Mutating a minibinder against an AMP-binding enzyme C-terminal domain-containing protein

The target is an AMP-binding enzyme C-terminal domain-containing protein from Ecdysozoa.

Target sequence: MILIVLFFFTGARRDADGYLWVTGRIDDMLNVSGHLMSTAEVESVLAGHTAVAEAAVVSKAHPVKGQCLYCFITPNDGVKFEKKLQDELKQRVRDKIGPFAQPDVVQHAPGLPKTRSGKIMRRILRKIAAGDRNIGDVSTLADESIVDLLFQLRPQV

Starting binder sequence: MIEIIKDILRNDRTTFFSEDDDGEVFRGHLILTRKGDKTFAYVYIYDEDGKNLYLLFILEFIYDEKTDEIEVKLFDANGKLIDEATLQ

Computed backbone of the complex, before any changes:
């Protein structure tokens, strides 16, 4: 963990206004009930499940925990995305990382929002997790139809 | 590395920015407090809406002028020691 934090400062630069620009992606780190966590660590644990083709993890504000984990899962071909798989994935994160890390939401993602170069647009995933349809600039998004589908697939209640 | 950390330690408050892969910029603050020979940096970040400010982690620095080393400890927001390192 400390090596990841120190990496942020390795290439950091101070601009003319005195603001510091760090090289690391601070949004890869989150605070769940005071515990420091990495979205990349959770994504790796989820992607290690044999039913999972792709996993993307974002944070969502939570009134008690501060932040919570919202997971998007693309299952492998032929795998049905049902409650059993959701529960298995939540349990896997709990077992591998700890009880505090158990995801609040594991959502079906038949596809993920990507740029034309293939990069996952986590900004859009954060909007979906929040239920905020004001998603901003979509000019770099390769396929806008996936966004509406992911909003439809948000868990009810 | 050690020179940017020394620069950070000269200021009680530093605003920082981080850019993700799709160009989204996140804003945060380092707030320093000093106790004896220790300096604590409280690292906060805003959520995407800019409405909520979260304490993400705490760094503790001890600079040894004799060896020109910086001892660094990483704490979670509950104050639990997670890790530590020494920089030269």
């Amino acid at each position: 963990m400390i090596l990841i934090v120190l990496f942020f400062f390795t290439g950091a630069r101070r601009d003319a206004d005195g603001y510091l620009w760090v090289t690391g992606r601070i949004d890869d780190m989150l605070n769940v009930s005071g515990h420091l966590m990495s979205t990349a660590e959770v994504e790796s644990v989820l992607a290690g499940h044999t039913a999972v083709a792709e996993a993307a993890v974002v944070s969502k504000a939570h009134p008690v925990k501060g932040q919570c984990l919202y997971c998007f899962i693309t299952p492998n071909d032929g795998v049905k995305f049902e409650k059993k798989l959701q529960d298995e994935l939540k349990q896997r994160v709990r077992d591998k990382i700890g009880p505090f890390a158990q995801p609040d939401v594991v959502q079906h993602a038949p596809g993920l929002p990507k740029t034309r170069s293939g990069k996952i647009m986590r900004r859009i995933l954060r909007k979906i997790a929040a239920g905020d349809r004001n998603i901003g600039d979509v000019s770099t998004l390769a396929d806008e139809s996936i966004v509406d589908l992911l909003f439809q697939l948000r868990p009810q209640v | 590395m050690i020179e940017i950390i020394k620069d950070i330690l000269r200021n009680d408050r530093t605003t920082f920015f981080s850019e993700d892969d799709d160009g989204e910029v996140f804003r945060g603050h380092l707030i320093l407090t000093r106790k004896g020979d220790k300096t604590f940096a409280y690292v906060y970040i805003y959520d995407e809406d800019g409405k909520n400010l979260y304490l993400l982690f705490i760094l503790e620095f001890i600079y040894d002028e004799k060896t020109d080393e910086i001892e660094v400890k990483l704490f979670d927001a509950n104050g639990k020691l997670i890790d530590e390192a020494t920089l030269q």

All structures and outcomes here are computed predictions rather than measurements, and real binding may differ.

Round 1. The mutation is A77T, in a binder loop where alanine rests against target G34 and shares a backbone hydrogen bond with it. The variant outperforms the starting design in silico and becomes the current lead. Threonine keeps that bond and adds one to target N31. A small polar side chain probably suits this spot because it can reach a new partner without disturbing the backbone pairing.

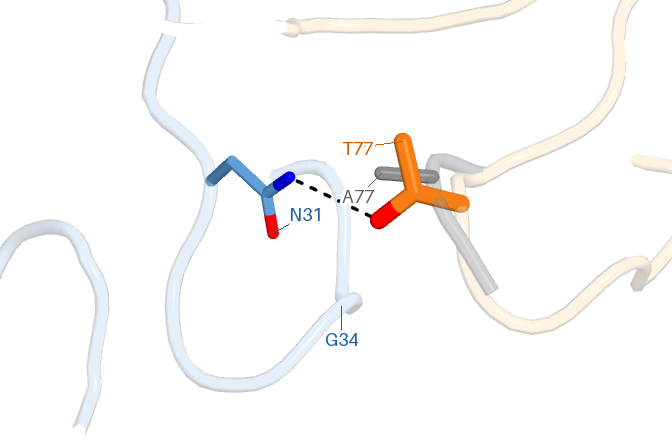
A77T beside target N31 and G34, with the old side chain in gray, the new one in orange and target residues in blue. In every panel, a dashed line is a polar contact in that particular model; only those that persist from model to model count as bonds in the text.

Round 2. N78L changes the next loop residue, an asparagine that touches target G34 and hydrogen-bonds to the backbone of target S33. The mutation is predicted to be tolerated, with no real gain, so the lead stands. Leucine gives up the hydrogen bond and lies against target G34 and H35, where the added packing may offset the loss.

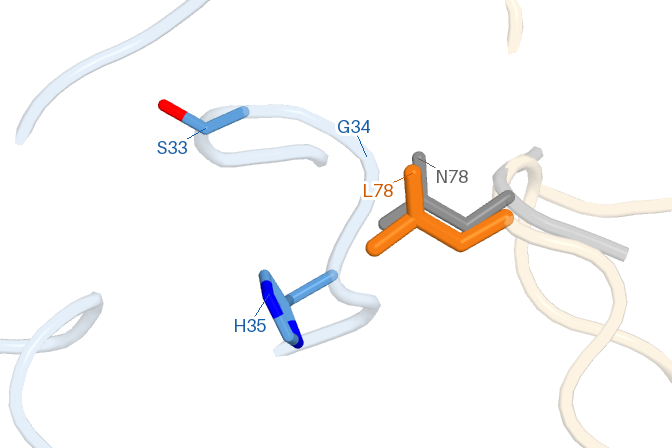
N78L with target S33, G34 and H35.

Round 3. N78D replaces the same asparagine, with its contacts to target S33 and G34, by an acid of similar shape. The predicted effect is strongly negative. Aspartate still touches G34 but loses the S33 bond, and binder D21 and D22 lose backbone hydrogen bonds to target K119 and R123. Since leucine also forgoes the S33 bond, the likelier problem is an uncompensated negative charge beside the target backbone.

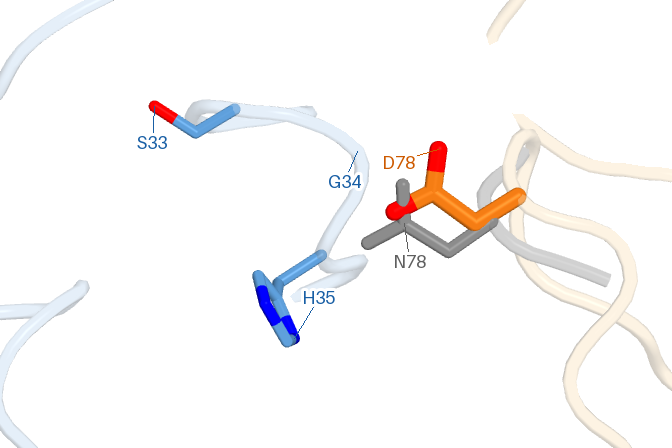
N78D with target S33, G34 and H35.

Round 4. D76E lengthens an acidic side chain in the same loop, where aspartate touches target G34. This mutation is predicted to be advantageous and joins A77T in the current lead. Glutamate lies against target H35 and hydrogen-bonds to the backbone of target L36, probably thanks to its extra reach. Binder N78 also trades its S33 bond for backbone pairing with target G34.

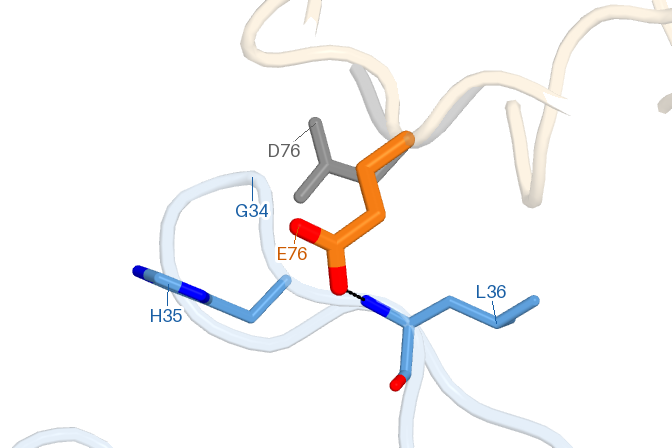
D76E with target G34, H35 and L36.

Round 5. Y54W+D83W places tryptophans on two binder strands. Y54 contacts target Q67, while D83 touches target L3 and V5 and hydrogen-bonds to the backbone of I4 and V5. In silico the pair is level with the lead and is not kept. W54 retains Q67, reaches target A61 and bonds to the backbone of target G66, while W83 swaps hydrogen bonds for packing against target I2 and V5. Gains and losses may cancel, but the two effects cannot be separated.

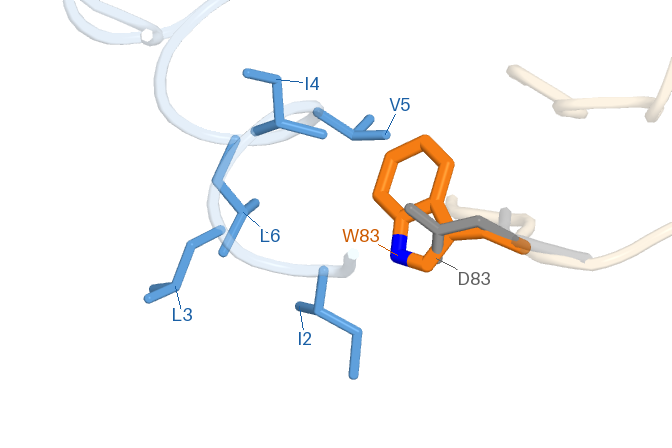
D83W with target I2, L3, I4, V5 and L6.

Round 6. L56E puts a charge on the binder's fourth strand, where leucine nestles against target I26, M29 and L30. The variant underperforms the lead in silico. Glutamate loses this packing, and a backbone hydrogen bond to target N31 now comes from position 56 instead of binder L55. The patch is hydrophobic, so it probably repays little of the cost of stripping water from a carboxylate.

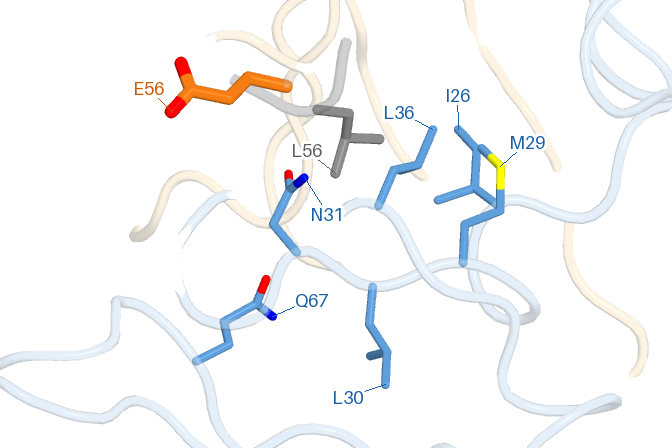
L56E with target I26, M29, L30 and N31.

Round 7. V25T+F57H makes two binder strand positions more polar. V25 touches target W21, and F57 sits against target F8 and L36. The pair is predicted to be severely damaging. No reliable bound arrangement emerges, so there are no new contacts to interpret. Both original side chains meet nonpolar partners, which makes lost hydrophobic packing a plausible cause, but either mutation or both could be responsible.

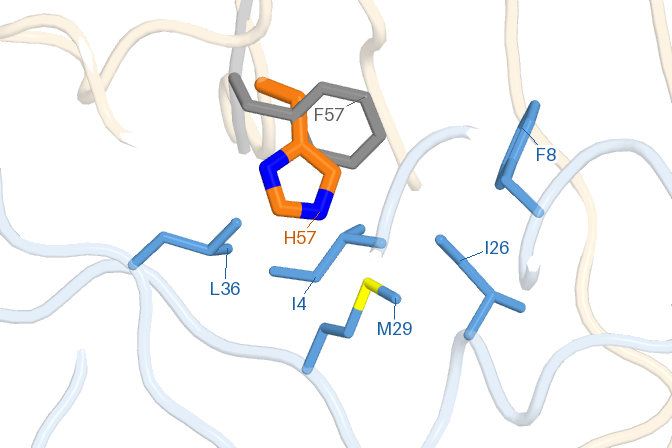
F57H superimposed on the earlier design's pose, with target F8, M29 and L36.

Round 8. I82V trims a methyl group from a residue on the binder's sixth strand that touches target L36. The predicted effect is neutral, and the lead keeps isoleucine. Valine makes no consistent contact with the target, while binder E76 now leans against L36. The isoleucine contact seems dispensable, perhaps because other binder residues cover the same leucine.

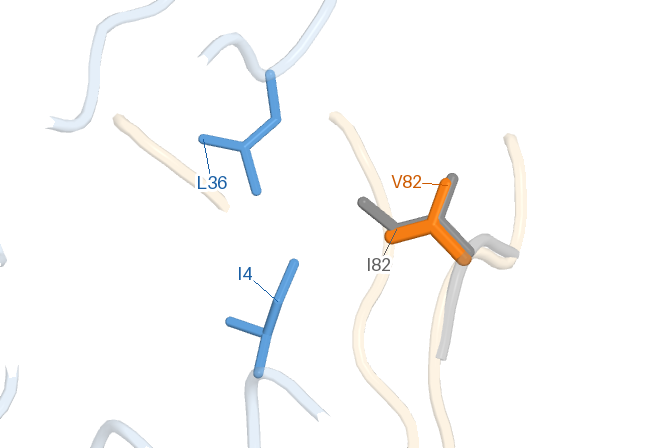
I82V with target I4 and L36.

Round 9. L59M exchanges one hydrophobic side chain for another on the fourth strand, where leucine meets target F9. The variant neither outperforms nor underperforms the lead in silico and is set aside. Methionine keeps the F9 contact, and binder I8 picks one up too. The aromatic ring appears to accept either a branched or a flexible nonpolar neighbor.

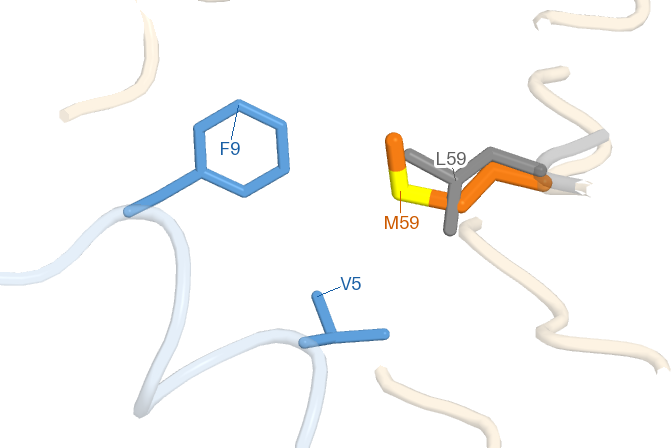
L59M with target V5 and F9.

Round 10. Y54R+V72F changes a binder tyrosine that touches target Q67 and a binder valine that touches target V5. The predicted effect is negative. R54 stays against Q67 and adds a hydrogen bond to it, and F72 still meets V5, but binder D83 loses its hold on V5 and binder F61 leaves target F9. The larger phenylalanine may disturb nearby packing, though arginine could equally be at fault. An added hydrogen bond does not guarantee a better design.

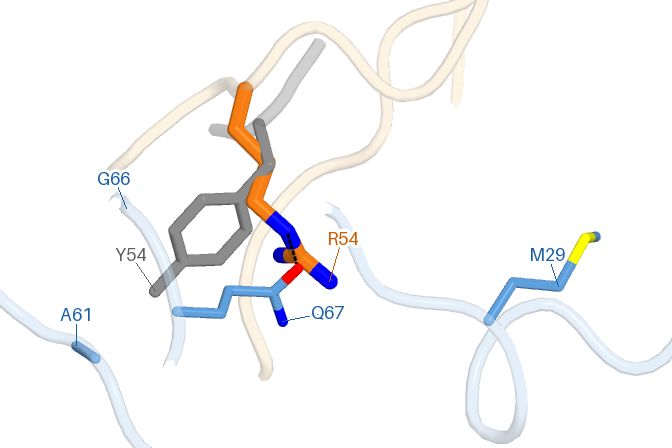
Y54R with target A61, G66 and Q67.

Round 11. E48W replaces a binder loop glutamate that forms a salt bridge with target R126. The variant underperforms the lead by a wide margin in silico. Tryptophan finds no lasting partner on the target, and the binder shifts, losing contacts from its T14 to target L20 and from its S18 to target I26. The bulky ring may be hard to accommodate in the original arrangement, although the contacts do not show why.

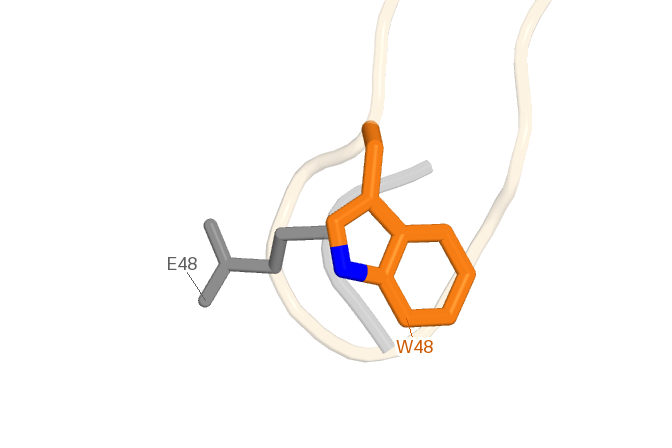
E48W, with the earlier binder superimposed on the new pose and no target residue near enough to draw.

Round 12. D21N+E24M removes two negative charges from the binder. D21 makes a backbone hydrogen bond with target K119, and E24 lies along target R123 in a salt bridge. The pair is predicted to be tolerated without benefit and is not carried forward. N21 preserves the K119 bond, and M24 still lies along R123. The salt bridge seems expendable here, possibly because methionine can pack against the nonpolar stem of arginine.

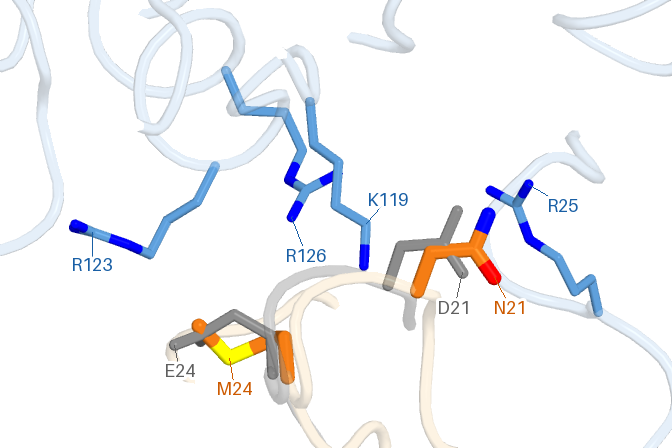
D21N+E24M with target R25, K119, R123 and R126.

Round 13. F16Y+F26W enlarges aromatic residues on the binder's first two strands. F16 touches target F8, L20 and V22, while F26 touches target D27 and R126. The predicted effect is positive, and both mutations enter the current lead. Y16 keeps L20 and V22 and exchanges F8 for target I26. W26 has the same partners as before, but its broader ring may cover the arginine better. Either mutation, or the combination, could account for the gain.

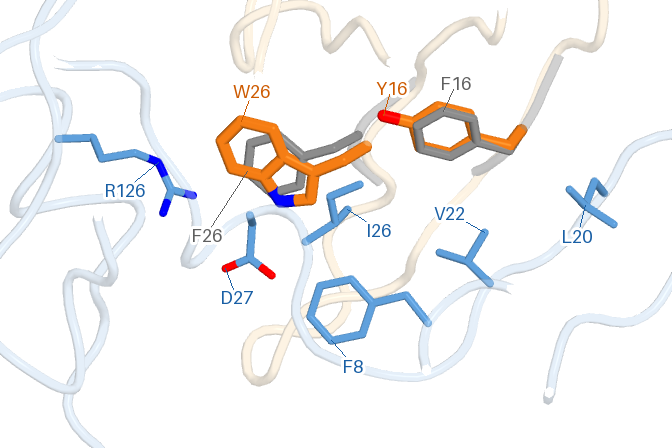
F16Y+F26W with target F8, L20, V22, I26, D27 and R126.

Round 14. D20Y replaces a first-strand aspartate that forms a salt bridge with target R126 but also sits against the like-charged target D27. The mutation is predicted to be highly damaging. Tyrosine touches D27 but loses the salt bridge, and binder D21 and D22 lose their backbone hydrogen bonds to target K119 and R123. The small acid probably anchors the adjoining loop, a role that appears to outweigh any repulsion from D27.

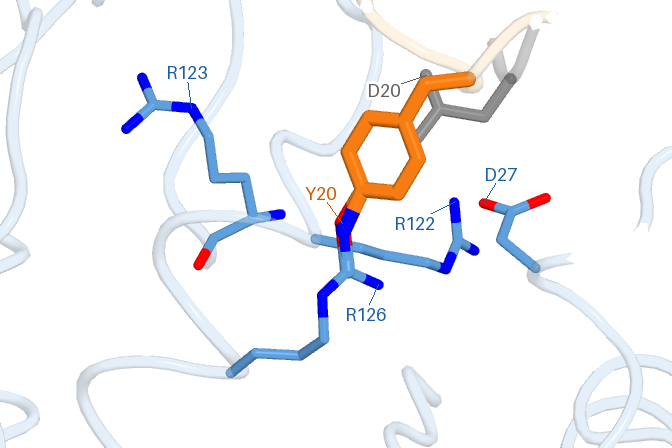
D20Y with target D27, R122, R123 and R126.

Round 15. W26Y puts a smaller ring in place of the binder tryptophan that lies against target D27 and R126. In silico this variant underperforms the lead, so tryptophan stays. Tyrosine keeps the D27 contact but hydrogen-bonds to R126 instead of packing against it. The arginine seems better served by a broad aromatic face than by a hydroxyl. This supports a role for W26 in round 13, without showing what Y16 contributes.

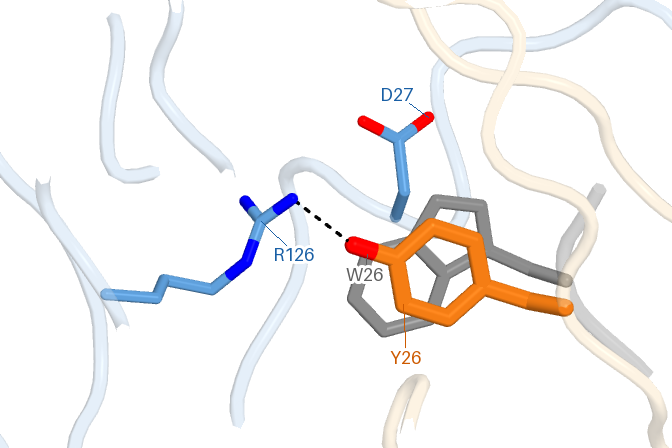
W26Y with target D27 and R126.

Round 16. E48A shortens the binder glutamate that forms a salt bridge with target R126. The predicted effect is neutral, and the lead is unchanged. Alanine still touches R126, while binder E24 moves its salt bridge from target R123 to R126, perhaps compensating. The result suggests that the damage in round 11 owes more to tryptophan's bulk than to the missing charge.

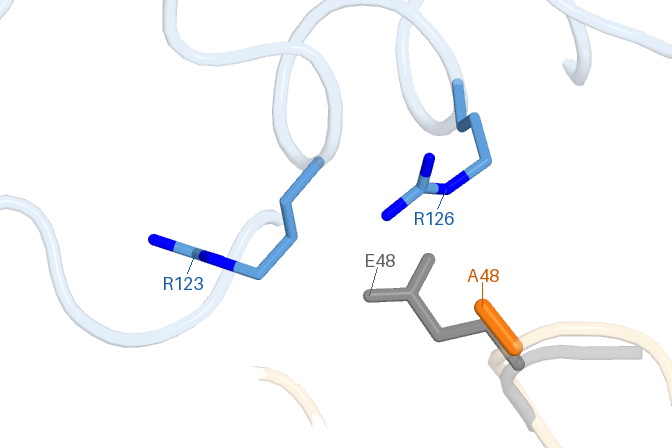
E48A with target R123 and R126.

Round 17. N78L repeats the mutation of round 2 in a lead that has since gained D76E and F16Y+F26W. Binder N78 now rests against target G34 and hydrogen-bonds to it through both backbone and side chain. The predicted effect is strongly negative. The complex cannot be modelled with confidence, so leucine's contacts are unknown. The rearrangement that accompanies D76E may have made the asparagine more important, and tolerance in one background need not carry into another.

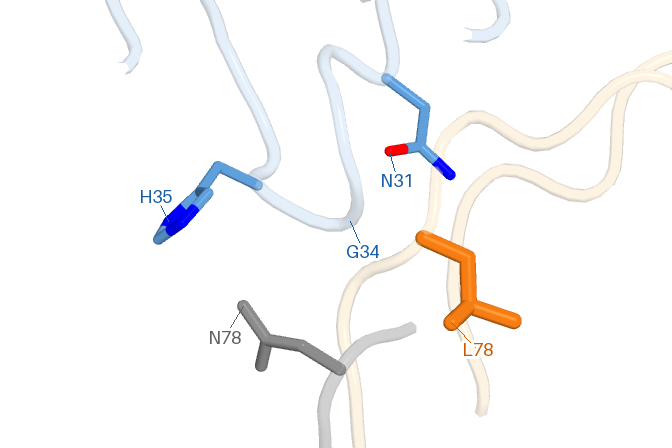
N78L superimposed on the earlier design's pose, with target N31, G34 and H35.

The best design is the lead from round 13, carrying F16Y+F26W+D76E+A77T. It far outperforms the starting binder in silico, and its interface is predicted with confidence.

Final binder sequence: MIEIIKDILRNDRTTYFSEDDDGEVWRGHLILTRKGDKTFAYVYIYDEDGKNLYLLFILEFIYDEKTDEIEVKLFETNGKLIDEATLQ

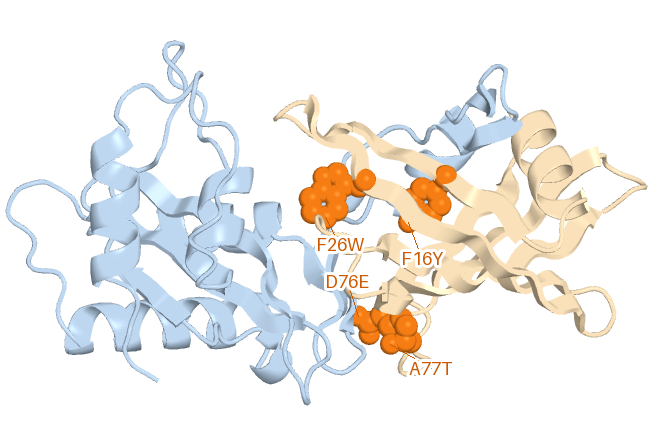
The whole final complex, with the target in pale blue, the binder in pale orange and side chains that differ from the start as orange spheres.

Against this target, the predictions favor a binder with backbone pairing at two sites. At the first, binder T15 and F17 pair with target L20 and V22, with aromatic Y16 covering target L20, V22 and I26. At the second, the binder loop pairs with target G34 and does best with polar side chains: glutamate at 76 to reach the L36 backbone, threonine at 77 for N31, and asparagine at 78. Aspartate at 78 is disfavored, as is leucine once the other mutations are present.

The predictions also favor nonpolar cover for the target's hydrophobic surface. Binder position 56 prefers leucine to an acid against target I26, M29 and L30, and V25 and F57 are best not made polar together. Position 59 accepts leucine or methionine, and 82 accepts isoleucine or valine. Positions 54 and 83 tolerate tryptophans together, whereas Y54R+V72F is best avoided.

Around target R126, the predictions favor a small acid at binder position 20 and a broad tryptophan ring at 26, with tyrosine a poorer choice at both. The charges at binder positions 21, 24 and 48 appear less important, but position 48 should avoid a side chain as bulky as tryptophan.